Q: The target is the FlgD/Vpr Ig-like domain-containing protein from bacteria, with this sequence: MHTLTPFNASVVLPFDLPSAGPVWLQIYNMLGQAVRTLIDGQVLAAGPQQVIWTGLDQAGDPVASGVYYAHLKAFSESRVRSLVLSR

The starting nanobody, numbered sequentially along its chain, is: QVQLQESGGGLVQAGGSLRLSCAASGRTSSIDVMGWFRQAPGKEREFVAAVILRDGITYYADSVKGRFTISRDNAKNTVFLQMNSLKPEDTAVYYCAGADGDVIVTSGNYYKYWGKGTQVTVSS

This is the structural model for those sequences.
Amino acid sequence: MHTLTPFNASVVLPFDLPSAGPVWLQIYNMLGQAVRTLIDGQVLAAGPQQVIWTGLDQAGDPVASGVYYAHLKAFSESRVRSLVLSR
Amino acid sequence: QVQLQESGGGLVQAGGSLRLSCAASGRTSSIDVMGWFRQAPGKEREFVAAVILRDGITYYADSVKGRFTISRDNAKNTVFLQMNSLKPEDTAVYYCAGADGDVIVTSGNYYKYWGKGTQVTVSS
């Protein structure tokens, strides 16, 4: 299932955790290259979570306008969300 | 190694304003995001607002959007929360929080550094 989330400055990435546990959340470009790691194994609390990405790559530089993918991994599940950056 | 110190809390009538400050000291170069959480009696601590220090990007909880403004003074390693149009339901202990990631996260577990809190009481 594919859903586009447009944004121009920042985007909210919501998810819900069934229990406290480590989370990985990474941003990829259309070529499958990782551009940013937002959460890198930190333990987050159970319940609804929101992570805000500001459109910066790992070096802190703005990424180009285009399509990106947010990959969430937690508790042996993974999910991908499509994001559209329009600057 | 990082210490956060809140100030500016107090008692105010509904409709009034307060400005909270949070000064960071110690290894402040390890702080990339700062923000505010609050906890009312009998409730869980909730996200209020945060700012990414490098670029000034902010995010607000829906309950305070349009009434509260977070800002920063990087030269003084300080963030501020201007609270306008205060309501009795804004009554809480307000905590300053900080983390070394360049990302705003609404879960308090993400944040490594915490102040001791400052009481804000809004009377009707």

A: Every structure and every effect on binding here is a computational prediction, not an experimental measurement.

Q: What does I to V at position 104, in the binder's CDR3, do?

A: The modelled interface deteriorates, and the starting design remains the current lead. Both residues rest against target I52 and form a backbone-to-backbone hydrogen bond with it. Valine is one carbon smaller, so it may cover that hydrophobic side chain less fully.

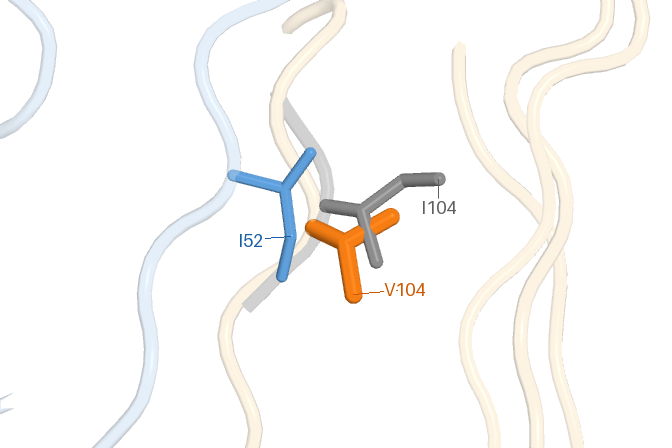
I to V at position 104 beside target I52, with the old side chain gray, the new one orange and target residues blue. Each close-up shows one of several predicted models, with close polar atoms joined by dashes; the text counts only contacts that most of the models share.

Q: And I to D at position 104?

A: It is predicted to impair binding severely and is dropped. Isoleucine lies against target I52, but with aspartate the binder cannot be placed reliably. A plausible reason is the cost of burying a charge against a nonpolar surface.

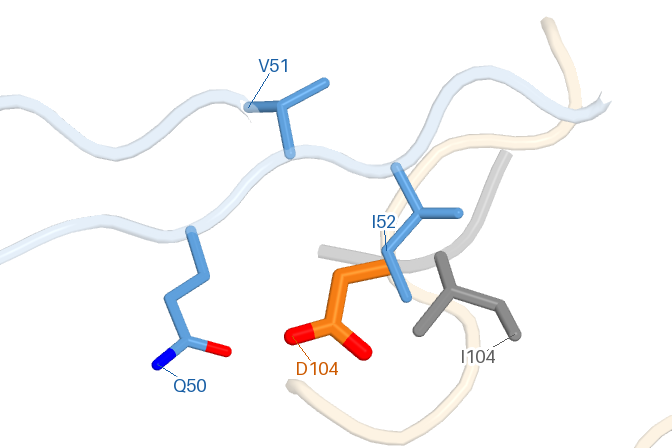
I to D at position 104, with target Q50, V51 and I52.

Q: How about N to L at position 109, also in CDR3?

A: The modelled interface improves greatly, making this design the current lead. Asparagine contacts target L44 and A45; leucine keeps those and reaches V43 too. Binder T106 also gains a hydrogen bond to target Q49. The patch from V43 to A45 has nonpolar side chains, which probably suit leucine better than a polar amide.

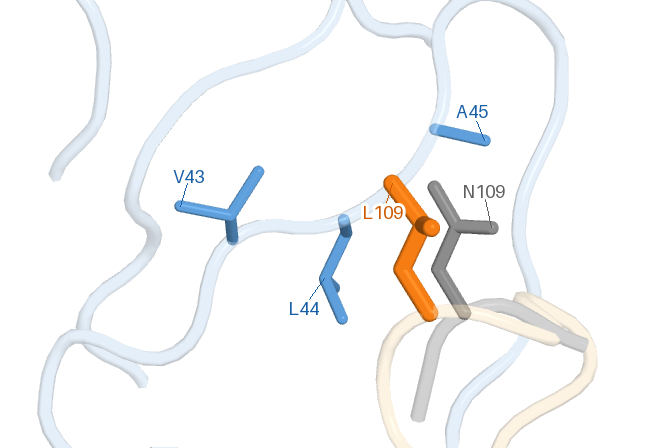
N to L at position 109, with target V43, L44 and A45.

Q: With L109 in place, what comes of V to W at position 105 in CDR3?

A: The calculation strongly disfavors it, so valine stays. V105 nestles against target L44 and V51, whereas the tryptophan design has no dependable binding arrangement. The large indole ring may not fit the space that valine occupies.

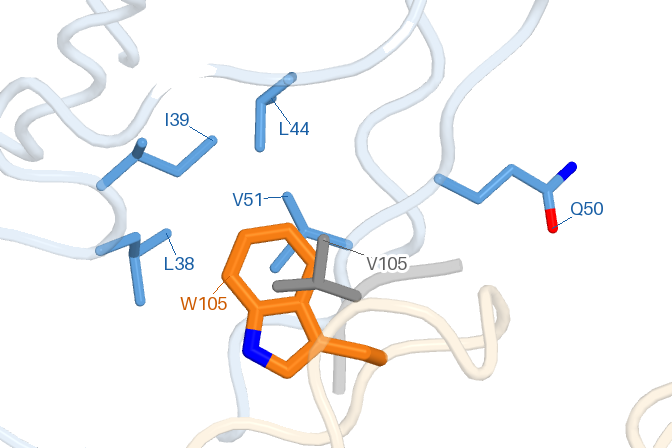
V to W at position 105, with target L38, I39, L44, Q50 and V51.

Q: What about I to M at position 104?

A: This is predicted to be very damaging, and the current lead stands. The model no longer settles on a placement, so isoleucine's contacts with target I52 have no reliable counterpart. Methionine is hydrophobic but unbranched and flexible, which suggests that shape matters here as well as nonpolar character.

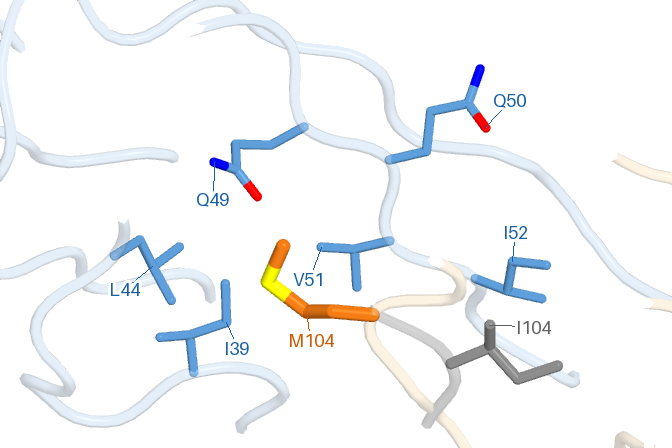
I to M at position 104, with target I39, L44 and Q49 through I52.

Q: Suppose CDR3 takes I to L at position 104 together with S to R at position 107?

A: The pair is predicted to diminish binding sharply, and neither mutation is kept. In the current lead, I104 meets target I52, while S107 touches target L44 and hydrogen-bonds to the A45 backbone and, through its own backbone, to Q49. How the mutant sits is uncertain. Leucine's different branching or arginine's bulk and charge could be responsible, but this design cannot separate them.

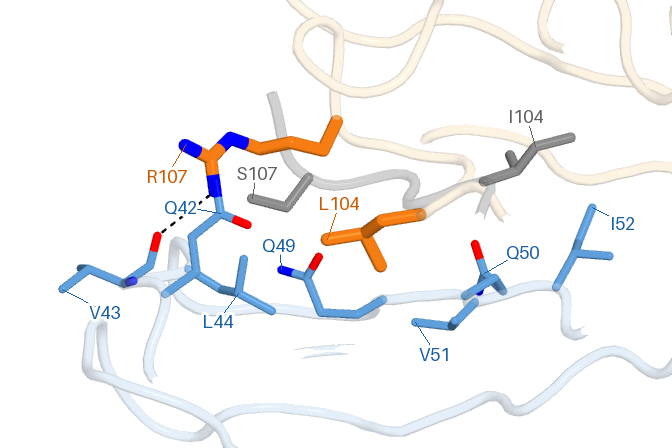
I to L at position 104 and S to R at position 107, with target Q42 through L44 and Q49 through I52.

Q: What happens with I to F at position 52, in the binder's CDR2, plus S to T at position 107?

A: The modelled interface deteriorates markedly, so both are discarded. Binder I52 only grazes target T54, while F52 lies against the target's own I52. T107 loses serine's hydrogen bonds and merely brushes target L44 and Q49.

The binder also shifts. Its D102 gains contact with target L38 and W53 and a hydrogen bond to the T54 backbone, but its I57, Y59 and V103 lose their packing against target T54, I52 and L38, respectively. The losses apparently outweigh the gains, and either mutation could drive the move.

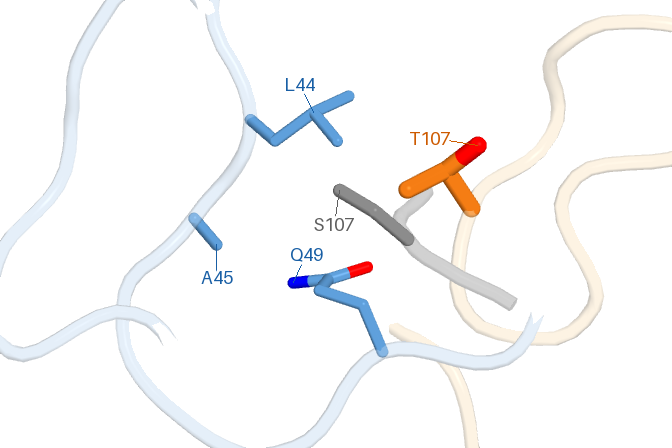
S to T at position 107, with target L44, A45 and Q49.

Q: How do V to T at position 105 and Y to F at position 110 fare together in CDR3?

A: They are heavily disfavored by the calculation and are not carried forward. T105 keeps valine's contact with target V51 and hydrogen-bonds to the Q50 backbone, but no longer packs against L44. F110, like tyrosine, meets target I39, Q42 and L44. Hydrogen bonds to target Q49 rearrange: binder T106 loses its bond, and S107 uses its side chain instead of its backbone. A hydroxyl may be unwelcome in the nonpolar setting of position 105, though removing tyrosine's could also matter.

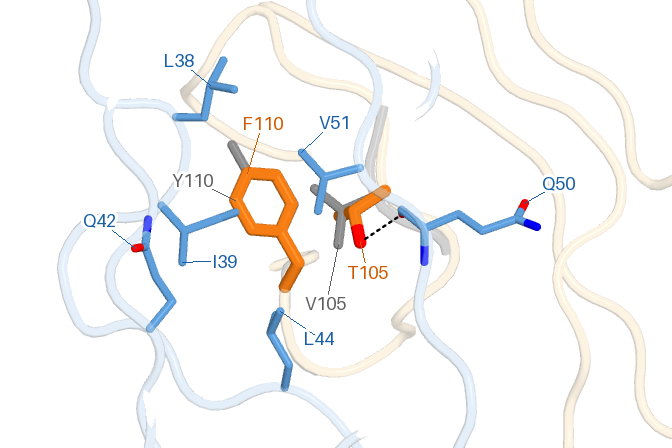
V to T at position 105 and Y to F at position 110, with target L38, I39, Q42, L44, Q50 and V51.

Q: And S to I at position 30, in CDR1?

A: It is predicted to be tolerated, with no clear gain, so the current lead is unchanged. Neither residue makes lasting contact with the target, which probably explains the indifference.

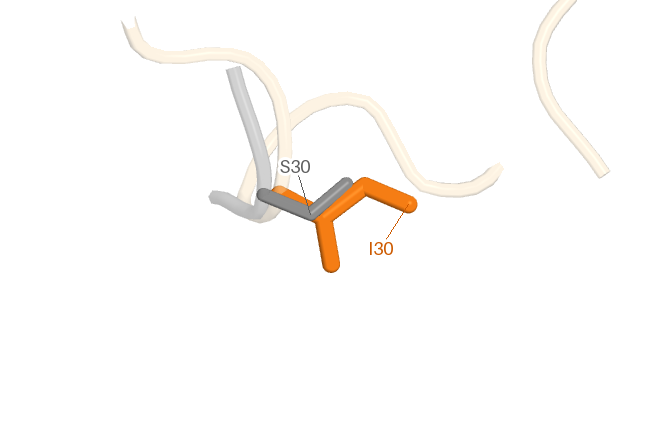
S to I at position 30, with no target residue close enough to draw.

Q: What follows from I to N at position 57 in CDR2 with T to H at position 106 in CDR3?

A: This design is predicted to impair binding greatly and is set aside. N57 touches target T54, as isoleucine does. H106 keeps threonine's packing, backbone pairing and side-chain hydrogen bond with target Q50, but loses the bonds from its side chain to Q49 and the Q50 backbone. Threonine's short hydroxyl-bearing side chain may fit this network better, although added polarity at position 57 could share the blame.

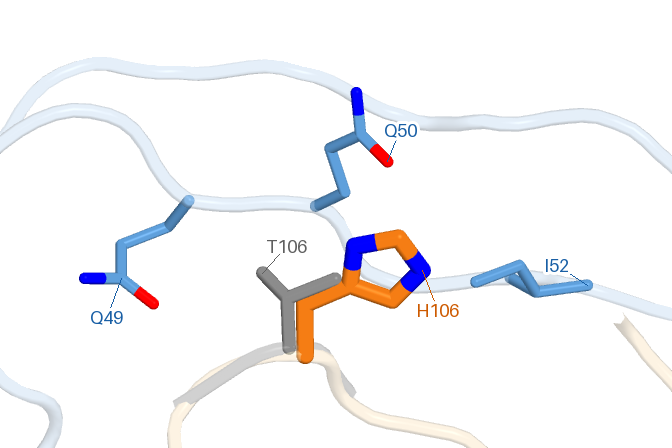
T to H at position 106, with target Q49, Q50 and I52.

Q: What is the effect of I to L at position 31, in CDR1?

A: The modelled interface is about as good as before, and the mutation is not adopted. Neither side chain engages the target steadily. Binder I57 picks up a contact with target S10, without evident benefit.

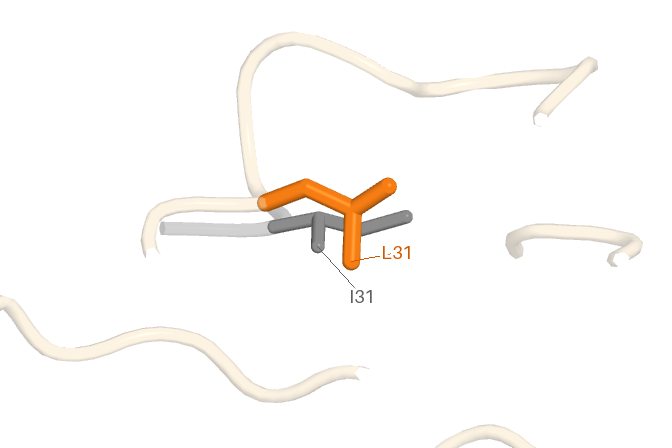
I to L at position 31, with no target residue near enough to show.

Q: How about D to I at position 55 in CDR2 with G to K at position 101 in CDR3?

A: The combination is predicted to boost binding and becomes the current lead. D55 only skims target T54 and L56, whereas I55 packs against T54. G101 has no persistent contact, and K101 just brushes target Q42. Trading a carboxylate for a hydrophobic group beside threonine may help, but both mutations also make the binder's net charge more positive, and neither can be credited alone.

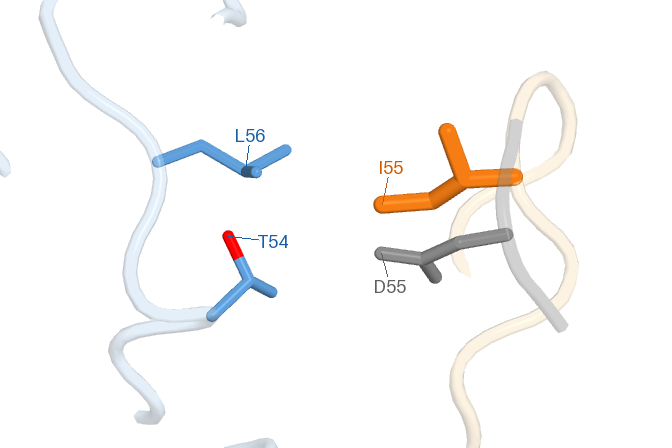
D to I at position 55, with target T54 and L56.

Q: On that background, what do I to L at position 31 and V to T at position 33 do?

A: They are predicted to be roughly neutral, so the current lead holds. Neither CDR1 position has a stable target contact before or after. Elsewhere, binder R54 and Y110 gain hydrogen bonds to the backbones of target G60 and L38, respectively, while T106 loses a bond to target Q50 and Y110 leaves target I39. These changes may cancel out.

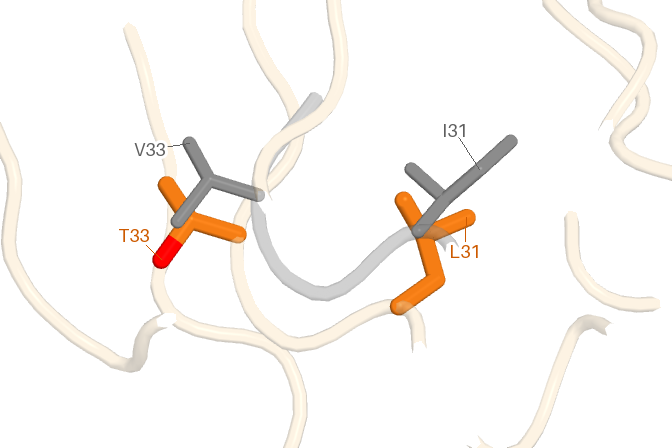
I to L at position 31 and V to T at position 33, with no target residue close enough to draw.

Q: And L to N at position 109?

A: The reversal is predicted to diminish binding, so leucine stays. Asparagine retains target L44 and A45 but gives up V43. This mirrors the earlier result and supports the idea that covering that hydrophobic patch is useful.

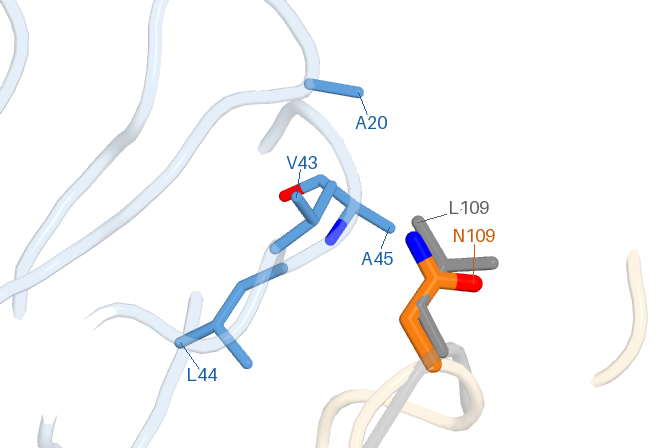
L to N at position 109, with target A20, V43, L44 and A45.

Q: What about Y to L at position 59 in CDR2, along with L to I at position 109?

A: The calculation disfavors the pair, and neither is retained. Y59 spans target V12, Q50 and I52, while the smaller leucine reaches only I52. I109 keeps target V43 and A45 but misses L44. Binder T106 also loses a hydrogen bond to target Q50, and Y110 its contact with target I39. Thinner packing at either mutated site could explain the decline.

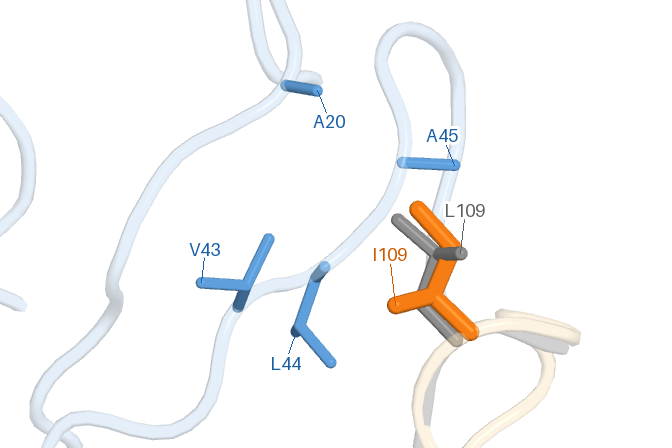
L to I at position 109, with target A20, V43, L44 and A45.

Q: How does I to L at position 104 do by itself?

A: It is predicted to be highly damaging, so isoleucine remains. The binder moves, and L104 lies against target E77, without the packing or backbone pairing at target I52. Since the two side chains are isomers, branching is the likely issue. Isoleucine and valine branch next to the backbone, which favors an extended strand, and this may be why valine costs less than leucine, methionine or aspartate.

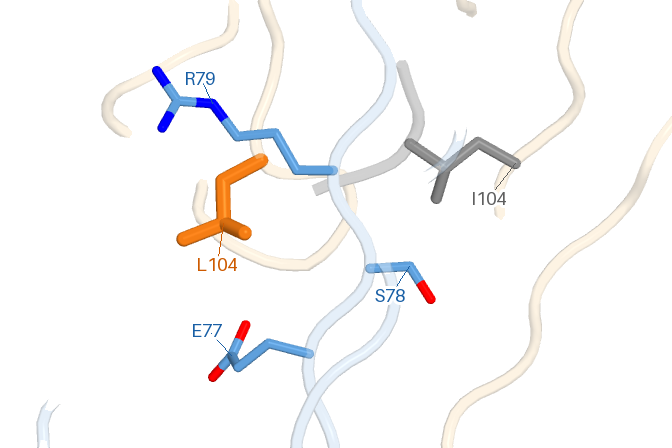
I to L at position 104, with the old binder laid onto the new pose beside target E77, S78 and R79.

Q: And V to M at position 105?

A: The modelled interface deteriorates substantially, and the mutation is rejected. Methionine keeps valine's contacts with target L44 and V51 and extends to I39, but binder Y110 loses its packing against I39 and L44. Hydrogen bonding to target Q50 is gained by binder Y59 and partly lost by T106. The longer side chain may displace Y110, making a contact at its neighbor's expense.

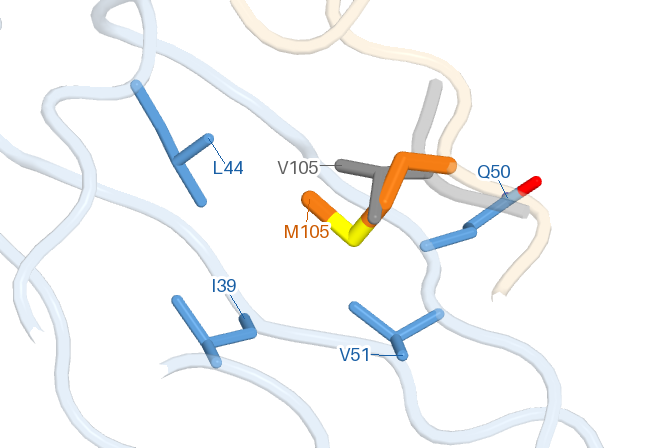
V to M at position 105, with target I39, L44, Q50 and V51.

Q: Which design comes out best overall?

A: It combines D to I at position 55, G to K at position 101 and N to L at position 109. Its interface is modelled with confidence, and it is predicted to bind far better than the starting design.

Its sequence is: QVQLQESGGGLVQAGGSLRLSCAASGRTSSIDVMGWFRQAPGKEREFVAAVILRIGITYYADSVKGRFTISRDNAKNTVFLQMNSLKPEDTAVYYCAGADKDVIVTSGLYYKYWGKGTQVTVSS

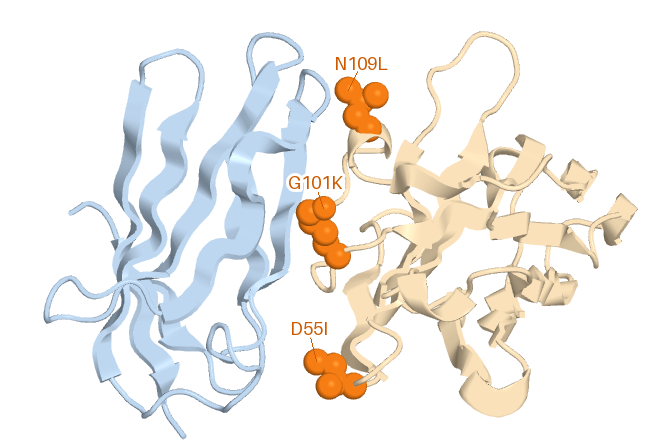
The whole final complex, with the target pale blue, the binder pale orange and side chains that differ from the start as orange spheres.

Q: What does this target want from a binder?

A: The predictions favor a CDR3 that pairs with the target strand at Q50 and I52 through the backbones of binder T106 and I104. They prefer isoleucine at 104 and a compact, nonpolar valine at 105 against target L44 and V51. Leucine at 109, covering target V43 through A45, is the clearest individual gain.

Evidence from paired mutations is less direct. It points to small hydroxyl side chains at binder 106 and 107, hydrogen-bonding around target Q49, Q50 and A45. It is also consistent with keeping binder Y59 over target V12, Q50 and I52, and Y110 over target I39, Q42 and L44. Binder I55, which joins I57 against target T54, is favored together with K101. In the final model, binder D102 forms a salt bridge with target R36 and V103 meets target L38, though no mutation tests either.

The predictions argue against charge, shortening or altered branching at 104, larger side chains at 105 and a polar amide at 109. The CDR1 mutations, which make no steady contact with the target, offer no predicted advantage.